Researcher: The target is a TfoX/Sxy family protein from Bacillaceae.
Target sequence: MSAEEKYNQIAEQLKVTENASKGSMFGAKCIKINRKVFAMFFKDEMVFKLPPERQQQVLALEGVHHFEPMPGRPMKDWISVPHQGQWEELALEALNFIKVNA
Starting nanobody: QVQLVESGGGLVQAGGSLRLSCAASGFTFDYYDLYWYRQAPGKEREWVAAIYVVINEIRYADSVKGRFTISRDNAKNTVYLQMNSLKPEDTAVYYCNVRLLSPDAEELEYWGQGTQVTVSA

The two are predicted to dock like this:
């Protein structure tokens, strides 16, 4: 399954199960809950807004890095994840984080 | 309060040019998307051009490619739409739109009041 196909599957699942919505932000596909963006699809990776403690755990995984669309200017709390096997869990974690901290 | 104020609209003959401005206040342009939309009478509002600052891309609707140029001046907090080779089909109210994320990841969207562009045959 391509990265974009996997992203589309996750976005559709969350739309149905969690009342999330699909959108676009910064020219990239994104997933929202109540006007808050918690996940994006960027250059074949998913990008998640995560709590600080989870960021540290996830950053320890191979290929995971801070989201830095402009060189030298990372977006605080946004973590880019290349491996599709992590995406479903992290998307739900990011969604729940955003809902609680609304 | 964030405010967007468009200007530069008017009446112009086909083949002419206009430059629209959108003055922004109430925030700085760090991480955001900048858009121009237009709405002709009896039609749905349609996207015209965008600056995607985060990914450093500019995109245009097919109907205006090669004729319109979107740009910005950060020192003046102003977005521009240079419209060349205007056609009667470009007649519409033109709207400036800004979308951004708050630190809490809230999607915020602001619209200007619009400026009328009328292109006579």
């Amino acid at each position: 399954m391509s990265a974009e196909e996997k992203y589309n599957q996750i976005a559709e699942q969350l739309k149905v199960t969690e009342n999330a919505s699909k959108g676009s932000m910064f020219g990239a596909k994104c997933i929202k809950i109540n006007r808050k963006v918690f996940a994006m699809f960027f250059k074949d990776e998913m990008v998640f807004k995560l709590p600080p403690e989870r960021q540290q755990q996830v950053l320890a995984l191979e290929g995971v890095h801070h989201f830095e669309p402009m060189p030298g200017r990372p977006m605080k709390d946004w973590i880019s994840v290349p491996h599709q096997g992590q995406w479903e869990e992290l998307a739900l974690e990011a969604l729940n984080f955003i809902k609680v901290n609304a | 309060q964030v405010q967007l104020v468009e200007s530069g609209g008017g009446l112009v003959q086909a083949g002419g040019s206009l430059r629209l401005s959108c003055a922004a206040s109430g925030f700085t342009f760090d991480y955001y998307d900048l858009y121009w939309y237009r709405q002709a009478p009896g039609k749905e509002r349609e996207w015209v051009a965008a600056i995607y600052v985060v990914i450093n891309e500019i995109r245009y609707a097919d109907s205006v490619k090669g004729r319109f140029t979107i740009s910005r001046d950060n020192a003046k907090n102003t977005v521009y739409l240079q419209m060349n080779s205007l056609k009667p089909e470009d007649t519409a109210v033109y709207y400036c739109n800004v979308r951004l994320l708050s630190p809490d990841a809230e999607e915020l969207e602001y619209w200007g009041q619009g400026t009328q562009v009328t292109v006579s045959a």
Residues are numbered sequentially along each chain.

Modeller: The structures here are computed, and every verdict on binding is inferred from them; nothing has been measured.

Researcher: The starting design is the current lead. Take L101F + D104H + E106Y, all in CDR3. Leu101 lies against the target's Phe26, Val37 and Trp78, Asp104 sits loosely near Lys36, Lys49 and Ile98, and Glu106 forms a salt bridge with Arg35. What happens?

Modeller: The triple substitution is a far poorer predicted binder, so the lead stays. The model can't place it reliably, which leaves no new contacts to read. Losing Glu106's negative charge opposite Arg35 may contribute, but the three changes can't be separated.

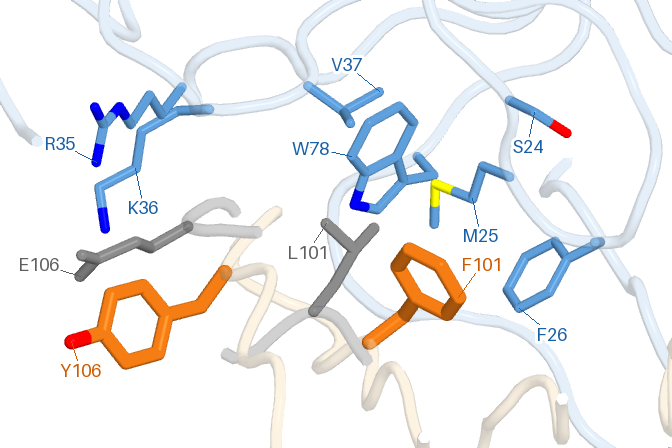
Close-up of L101F and E106Y, with the old side chains in gray, the new ones in orange and target residues in blue, including Arg35, Val37 and Trp78. Throughout, dashed lines are the polar contacts of just the one model drawn; the text follows the consensus of the predictions, so the two can differ.

Researcher: Next is D30T, in CDR1. Asp30 makes a salt bridge with the target's Arg73. Does the design need that charge?

Modeller: Apparently not: D30T is predicted to be neutral, and the lead is unchanged. Thr30 still rests against Arg73, without the salt bridge. Elsewhere, the binder's Asp104 gains a salt bridge with the target's Lys36, which may compensate.

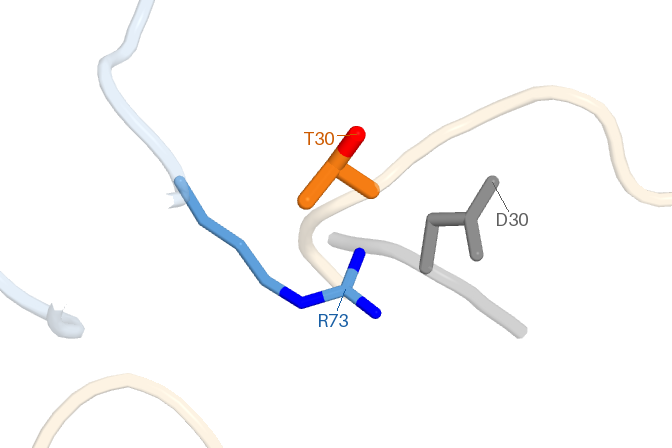
Close-up of D30T beside the target's Arg73.

Researcher: Now Y31F + L101P + A105L. In CDR1, Tyr31 hydrogen-bonds to the backbone of the target's Arg73 and covers Met75. In CDR3, Leu101 has the contacts already described, while Ala105 pairs backbone to backbone with Val37 and touches Lys49.

Modeller: This design underperforms in silico by a wide margin and is dropped. Its pose is too uncertain to show what replaces those contacts. Proline is a rigid residue, so L101P may disturb the loop, but no single substitution can be blamed.

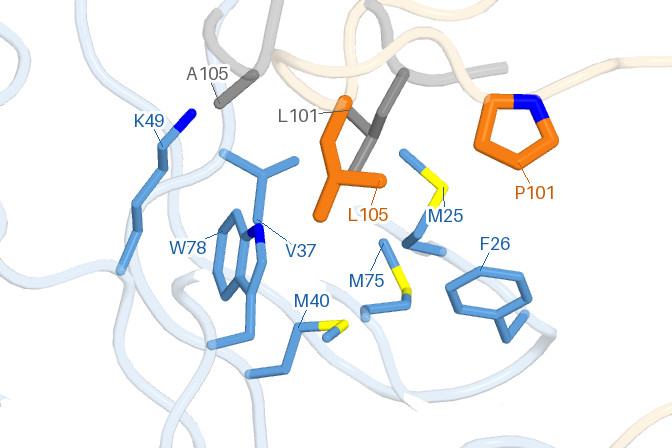
Close-up of L101P and A105L, with target residues including Phe26, Val37, Lys49 and Trp78.

Researcher: What about L101T alone? It puts a smaller, more polar side chain where Leu101 meets Phe26, Val37 and Trp78.

Modeller: It is predicted to be severely damaging, and the lead holds. The pose is again unreliable, but this time only one residue differs. Threonine probably offers too little nonpolar surface to those three target residues.

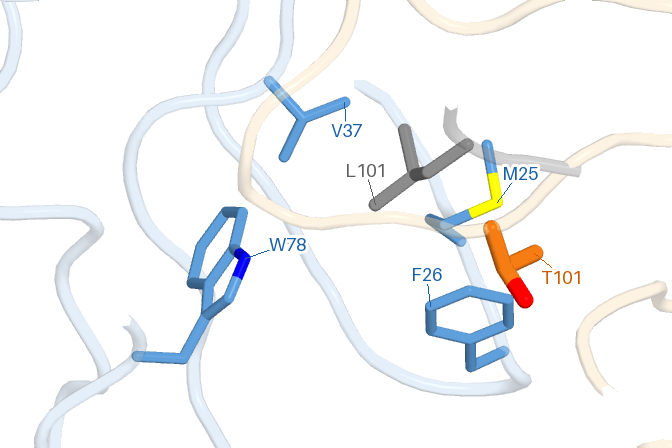
Close-up of L101T, laid onto the earlier design's pose, near the target's Met25, Phe26, Val37 and Trp78.

Researcher: Consider Y31F + V53P. Tyr31 has its hydrogen bond to Arg73's backbone and its contact with Met75; Val53, in CDR2, only grazes the target's Met70.

Modeller: This pair outperforms the lead in silico and replaces it, so Phe31 and Pro53 carry forward. Phe31 now lies against the target's Phe26, Pro69, Met70, Arg73 and Met75. Pro53 still only grazes Met70, while the binder's Val54 gains contact with Phe42. The broader nonpolar contact at Phe31 may outweigh the lost hydrogen bond, though the two changes are not separated.

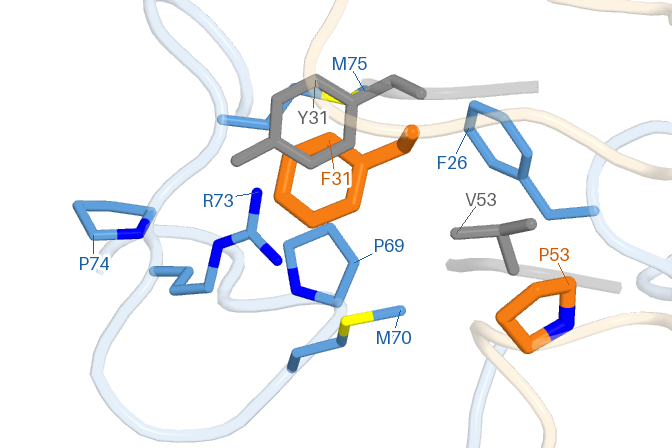
Close-up of Y31F and V53P, with target residues including Phe26, Pro69, Met70, Arg73 and Met75.

Researcher: On that lead, D33K + I55Y. Asp33, in CDR1, hydrogen-bonds to the backbone of the target's Phe26 and touches its side chain. Ile55, in CDR2, rests on Gly27 and Phe42.

Modeller: Predicted binding diminishes sharply, and the lead stays. Lys33 keeps contact with Phe26 but loses the hydrogen bond. Tyr55 reaches Phe26, Gly27 and Phe42, so the design fails despite added contact there. Reversing the charge at position 33 is a plausible cause, but the pair leaves it unproven.

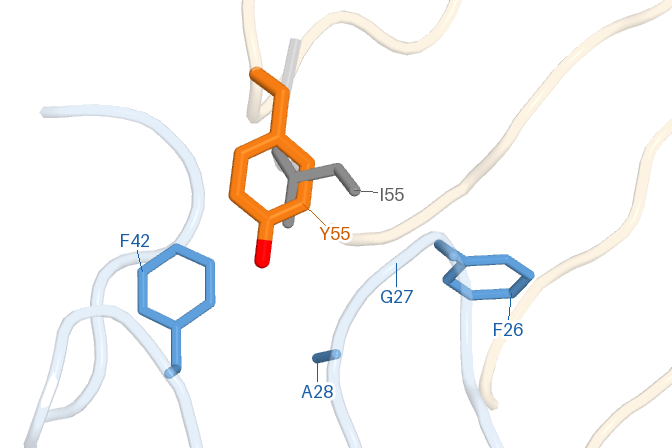
Close-up of I55Y near the target's Phe26, Gly27, Ala28 and Phe42.

Researcher: Then D33Y + P103I. Asp33 is as before, and Pro103, in CDR3, makes a hydrogen bond to the target's Lys49 through its own backbone.

Modeller: It is a poorer predicted binder, though not drastically so, and is not kept. Tyr33 touches the target's Met25 and Phe26 but loses the hydrogen bond to Phe26's backbone. Ile103 keeps its bond to Lys49, while the binder's Glu107 loses its backbone pairing with Arg35. The lost polar contact at position 33 may matter, with the same caution about paired changes.

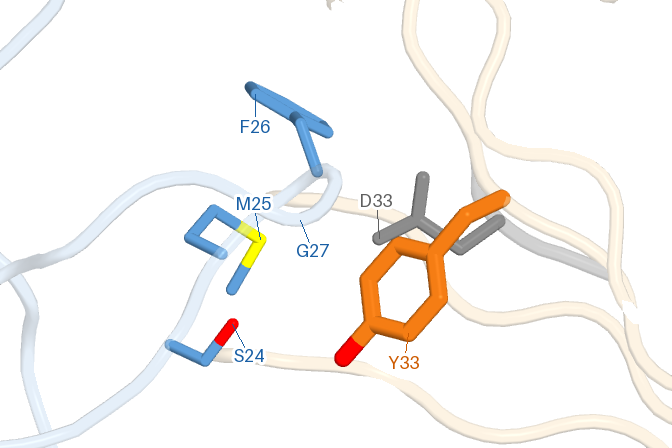
Close-up of D33Y near the target's Ser24, Met25, Phe26 and Gly27.

Researcher: D30T returns, now with L101R. In this lead Asp30's backbone hydrogen-bonds to the target's Arg73, and Leu101 lies against Met25, Phe26 and Val37.

Modeller: The combination is predicted to be highly deleterious, and the lead stands. No trustworthy pose emerges. D30T alone was neutral on the starting design, so L101R is the likelier problem: it puts a positive charge where the target surface is largely nonpolar.

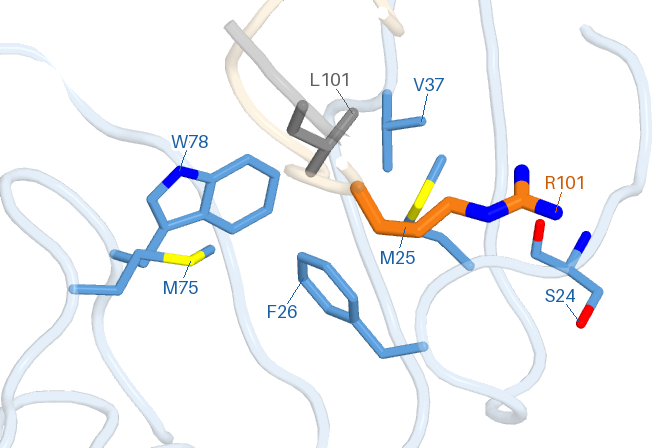
Close-up of L101R, laid onto the earlier design's pose, with target residues including Met25, Phe26, Val37 and Trp78.

Researcher: R99L, also in CDR3: Arg99 has only marginal contact with the target's Ser24. Does a nonpolar side chain suit the spot?

Modeller: It is predicted to boost binding, and Leu99 joins the lead. It settles against the target's Met25, as does the binder's Tyr32. Some neighbouring contacts are lost, including Phe31 with Met75. The likely gain is a nonpolar side chain meeting a nonpolar methionine.

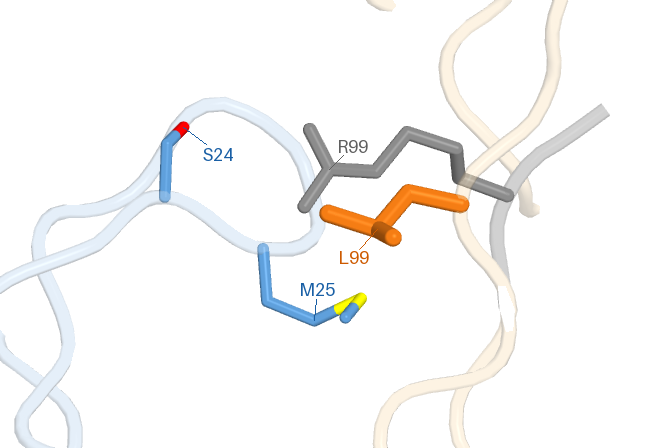
Close-up of R99L near the target's Ser24 and Met25.

Researcher: T28I, in CDR1, swaps a polar residue for a nonpolar one. Thr28 has slight contact with the target's Arg73.

Modeller: Binding is predicted to be essentially unchanged, so the lead keeps Thr28. Ile28 makes the same slight contact, which probably explains the small effect.

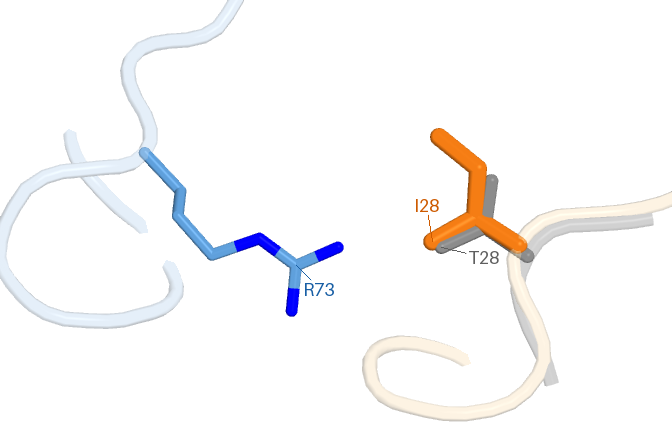
Close-up of T28I near the target's Arg73.

Researcher: Now V54Y + I55V in CDR2. Val54 rests against the target's Phe26, Phe42 and Pro69, and Ile55 against Gly27.

Modeller: The pair is predicted to be tolerated, with no real gain, so the lead is unchanged. Tyr54 keeps Phe42 and hydrogen-bonds to the backbone of Pro69, while Val55 has no lasting contact. The new hydrogen bond may offset the lost nonpolar contact.

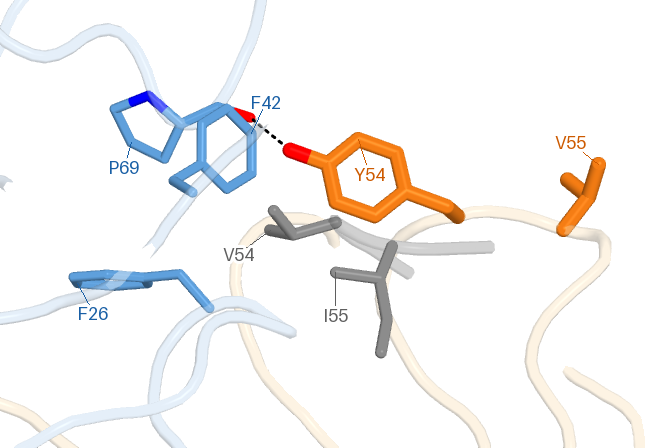
Close-up of V54Y and I55V near the target's Phe26, Phe42 and Pro69, with the old binder laid onto the new pose.

Researcher: D30S asks about position 30 again. Asp30 is once more in a salt bridge with the target's Arg73.

Modeller: D30S comes out level with the lead, which keeps Asp30. Ser30 only brushes Met70, and the binder's Phe31 loses contact with Phe26 and Pro69. As with D30T, the salt bridge seems to add little to predicted binding.

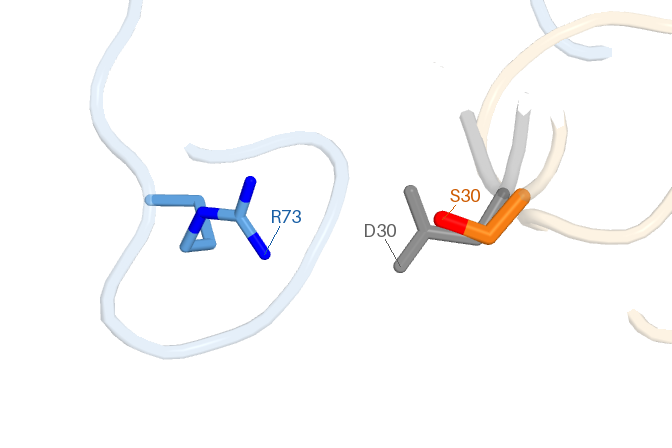
Close-up of D30S near the target's Arg73.

Researcher: Y52R + L101F next. Tyr52, in CDR2, rests on the target's Gly27; Leu101 touches Met25, Phe26, Val37 and Trp78.

Modeller: This design is a much poorer predicted binder, and the lead survives. Arg52 hardly meets Gly27. Phe101 keeps Met25 and Val37 but loses Phe26 and Trp78. An aromatic ring may fit this site less well than leucine, though Y52R could also contribute.

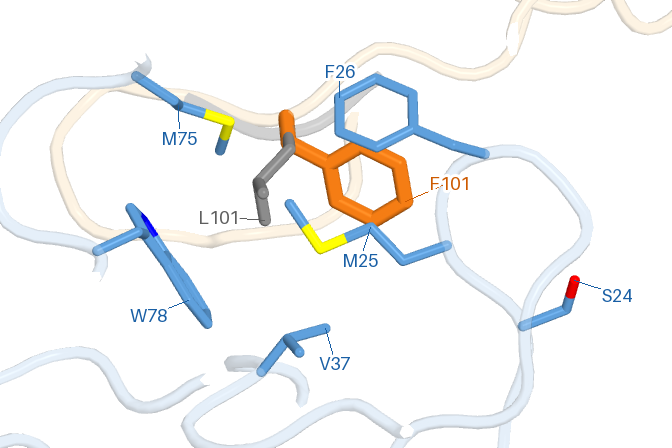
Close-up of L101F, with target residues including Met25, Phe26, Val37 and Trp78.

Researcher: Then F29S + L100D + A105G. Phe29, in CDR1, has no lasting contact with the target. In CDR3, Leu100 skims Met25, while Ala105 pairs with Val37 through its backbone and touches Lys49, Trp78 and Ile98.

Modeller: The trio is predicted to be advantageous and becomes the current lead, carrying Ser29, Asp100 and Gly105 forward. Gly105 keeps the backbone pairing but loses the side-chain contacts. Ser29 and Asp100 touch the target only lightly, near Arg73 and near Met25 and Phe26. These contacts don't explain the gain, and none of the three earns separate credit.

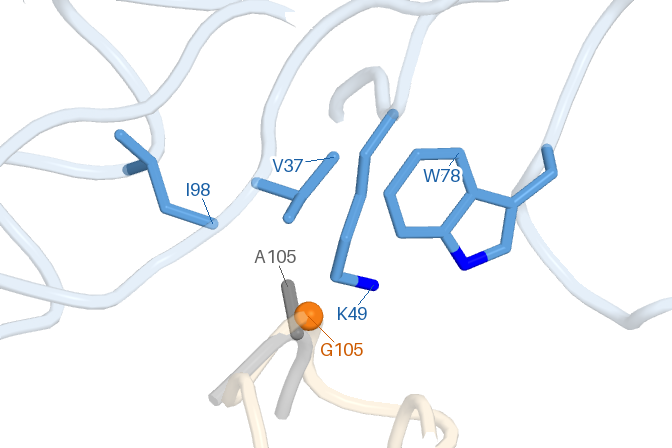
Close-up of A105G near the target's Val37, Lys49, Trp78 and Ile98.

Researcher: V54I looks conservative. Val54 lies against the target's Phe26, Phe42 and Pro69. Does one extra carbon matter?

Modeller: In the predictions, greatly: V54I falls far below the lead and is rejected. Yet Ile54 keeps all three contacts and adds Met70. The contacts don't explain the drop, and excess size is a doubtful answer because the larger tyrosine was tolerated alongside I55V.

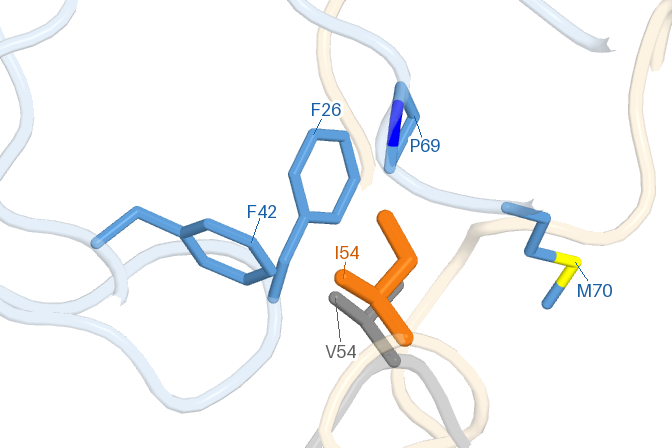
Close-up of V54I near the target's Phe26, Phe42, Pro69 and Met70.

Researcher: And P53D, which puts a negative charge where Pro53 grazes the target's Met70?

Modeller: It is predicted to be strongly deleterious, so Pro53 stays. Asp53 has the same glancing contact, but the binder's Phe31 loses Met75. A charged side chain probably suits this nonpolar neighbourhood poorly.

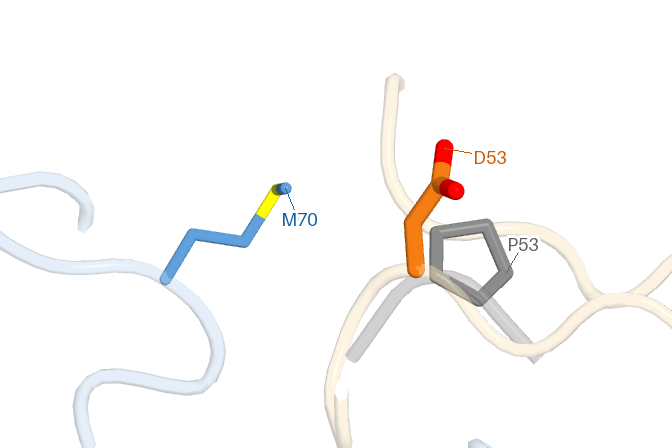
Close-up of P53D near the target's Met70.

Researcher: Which design finishes best?

Modeller: The lead carrying Y31F + V53P + R99L + F29S + L100D + A105G, a far better predicted binder than the starting design.
Final design: QVQLVESGGGLVQAGGSLRLSCAASGFTSDFYDLYWYRQAPGKEREWVAAIYPVINEIRYADSVKGRFTISRDNAKNTVYLQMNSLKPEDTAVYYCNVLDLSPDGEELEYWGQGTQVTVSA

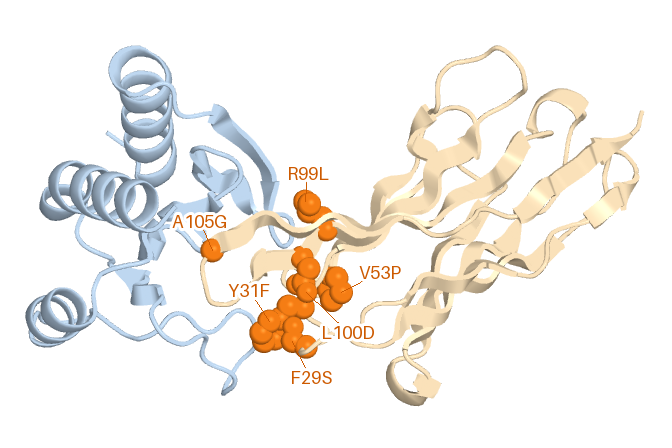
The whole final complex, with the target in pale blue, the binder in pale orange and the side chains that differ from the start as orange spheres.

Researcher: What does this target want from a binder?

Modeller: The predictions favor a nonpolar core with a few well-placed polar contacts. Leucine at 101 is central, reaching the target's Met25, Phe26, Val37, Met75 and Trp78. Threonine fails there on its own, and designs with phenylalanine, proline or arginine fail too, though alongside other changes. Leucine at 99 suits Met25 better than arginine does.

In CDR1, phenylalanine at 31 offers broad nonpolar contact, though its benefit is tied to V53P. Aspartate at 33 looks worth keeping for its hydrogen bonds to the backbone of Phe26 and Gly27; lysine and tyrosine both appear in losing pairs. Positions 28 and 30 are more forgiving.

In CDR2, keep proline at 53 and avoid aspartate. Valine at 54 is the safe choice: isoleucine fails for unclear reasons, while tyrosine is tolerated with I55V.

Along CDR3, backbone hydrogen bonds from 103, 105 and 107 reach the target's Lys49, Val37 and Arg35. Glycine at 105 is compatible with that pairing, but its own effect is unresolved. Glu107 also offers a negative charge to Lys32, a contact worth preserving although no substitution tests it.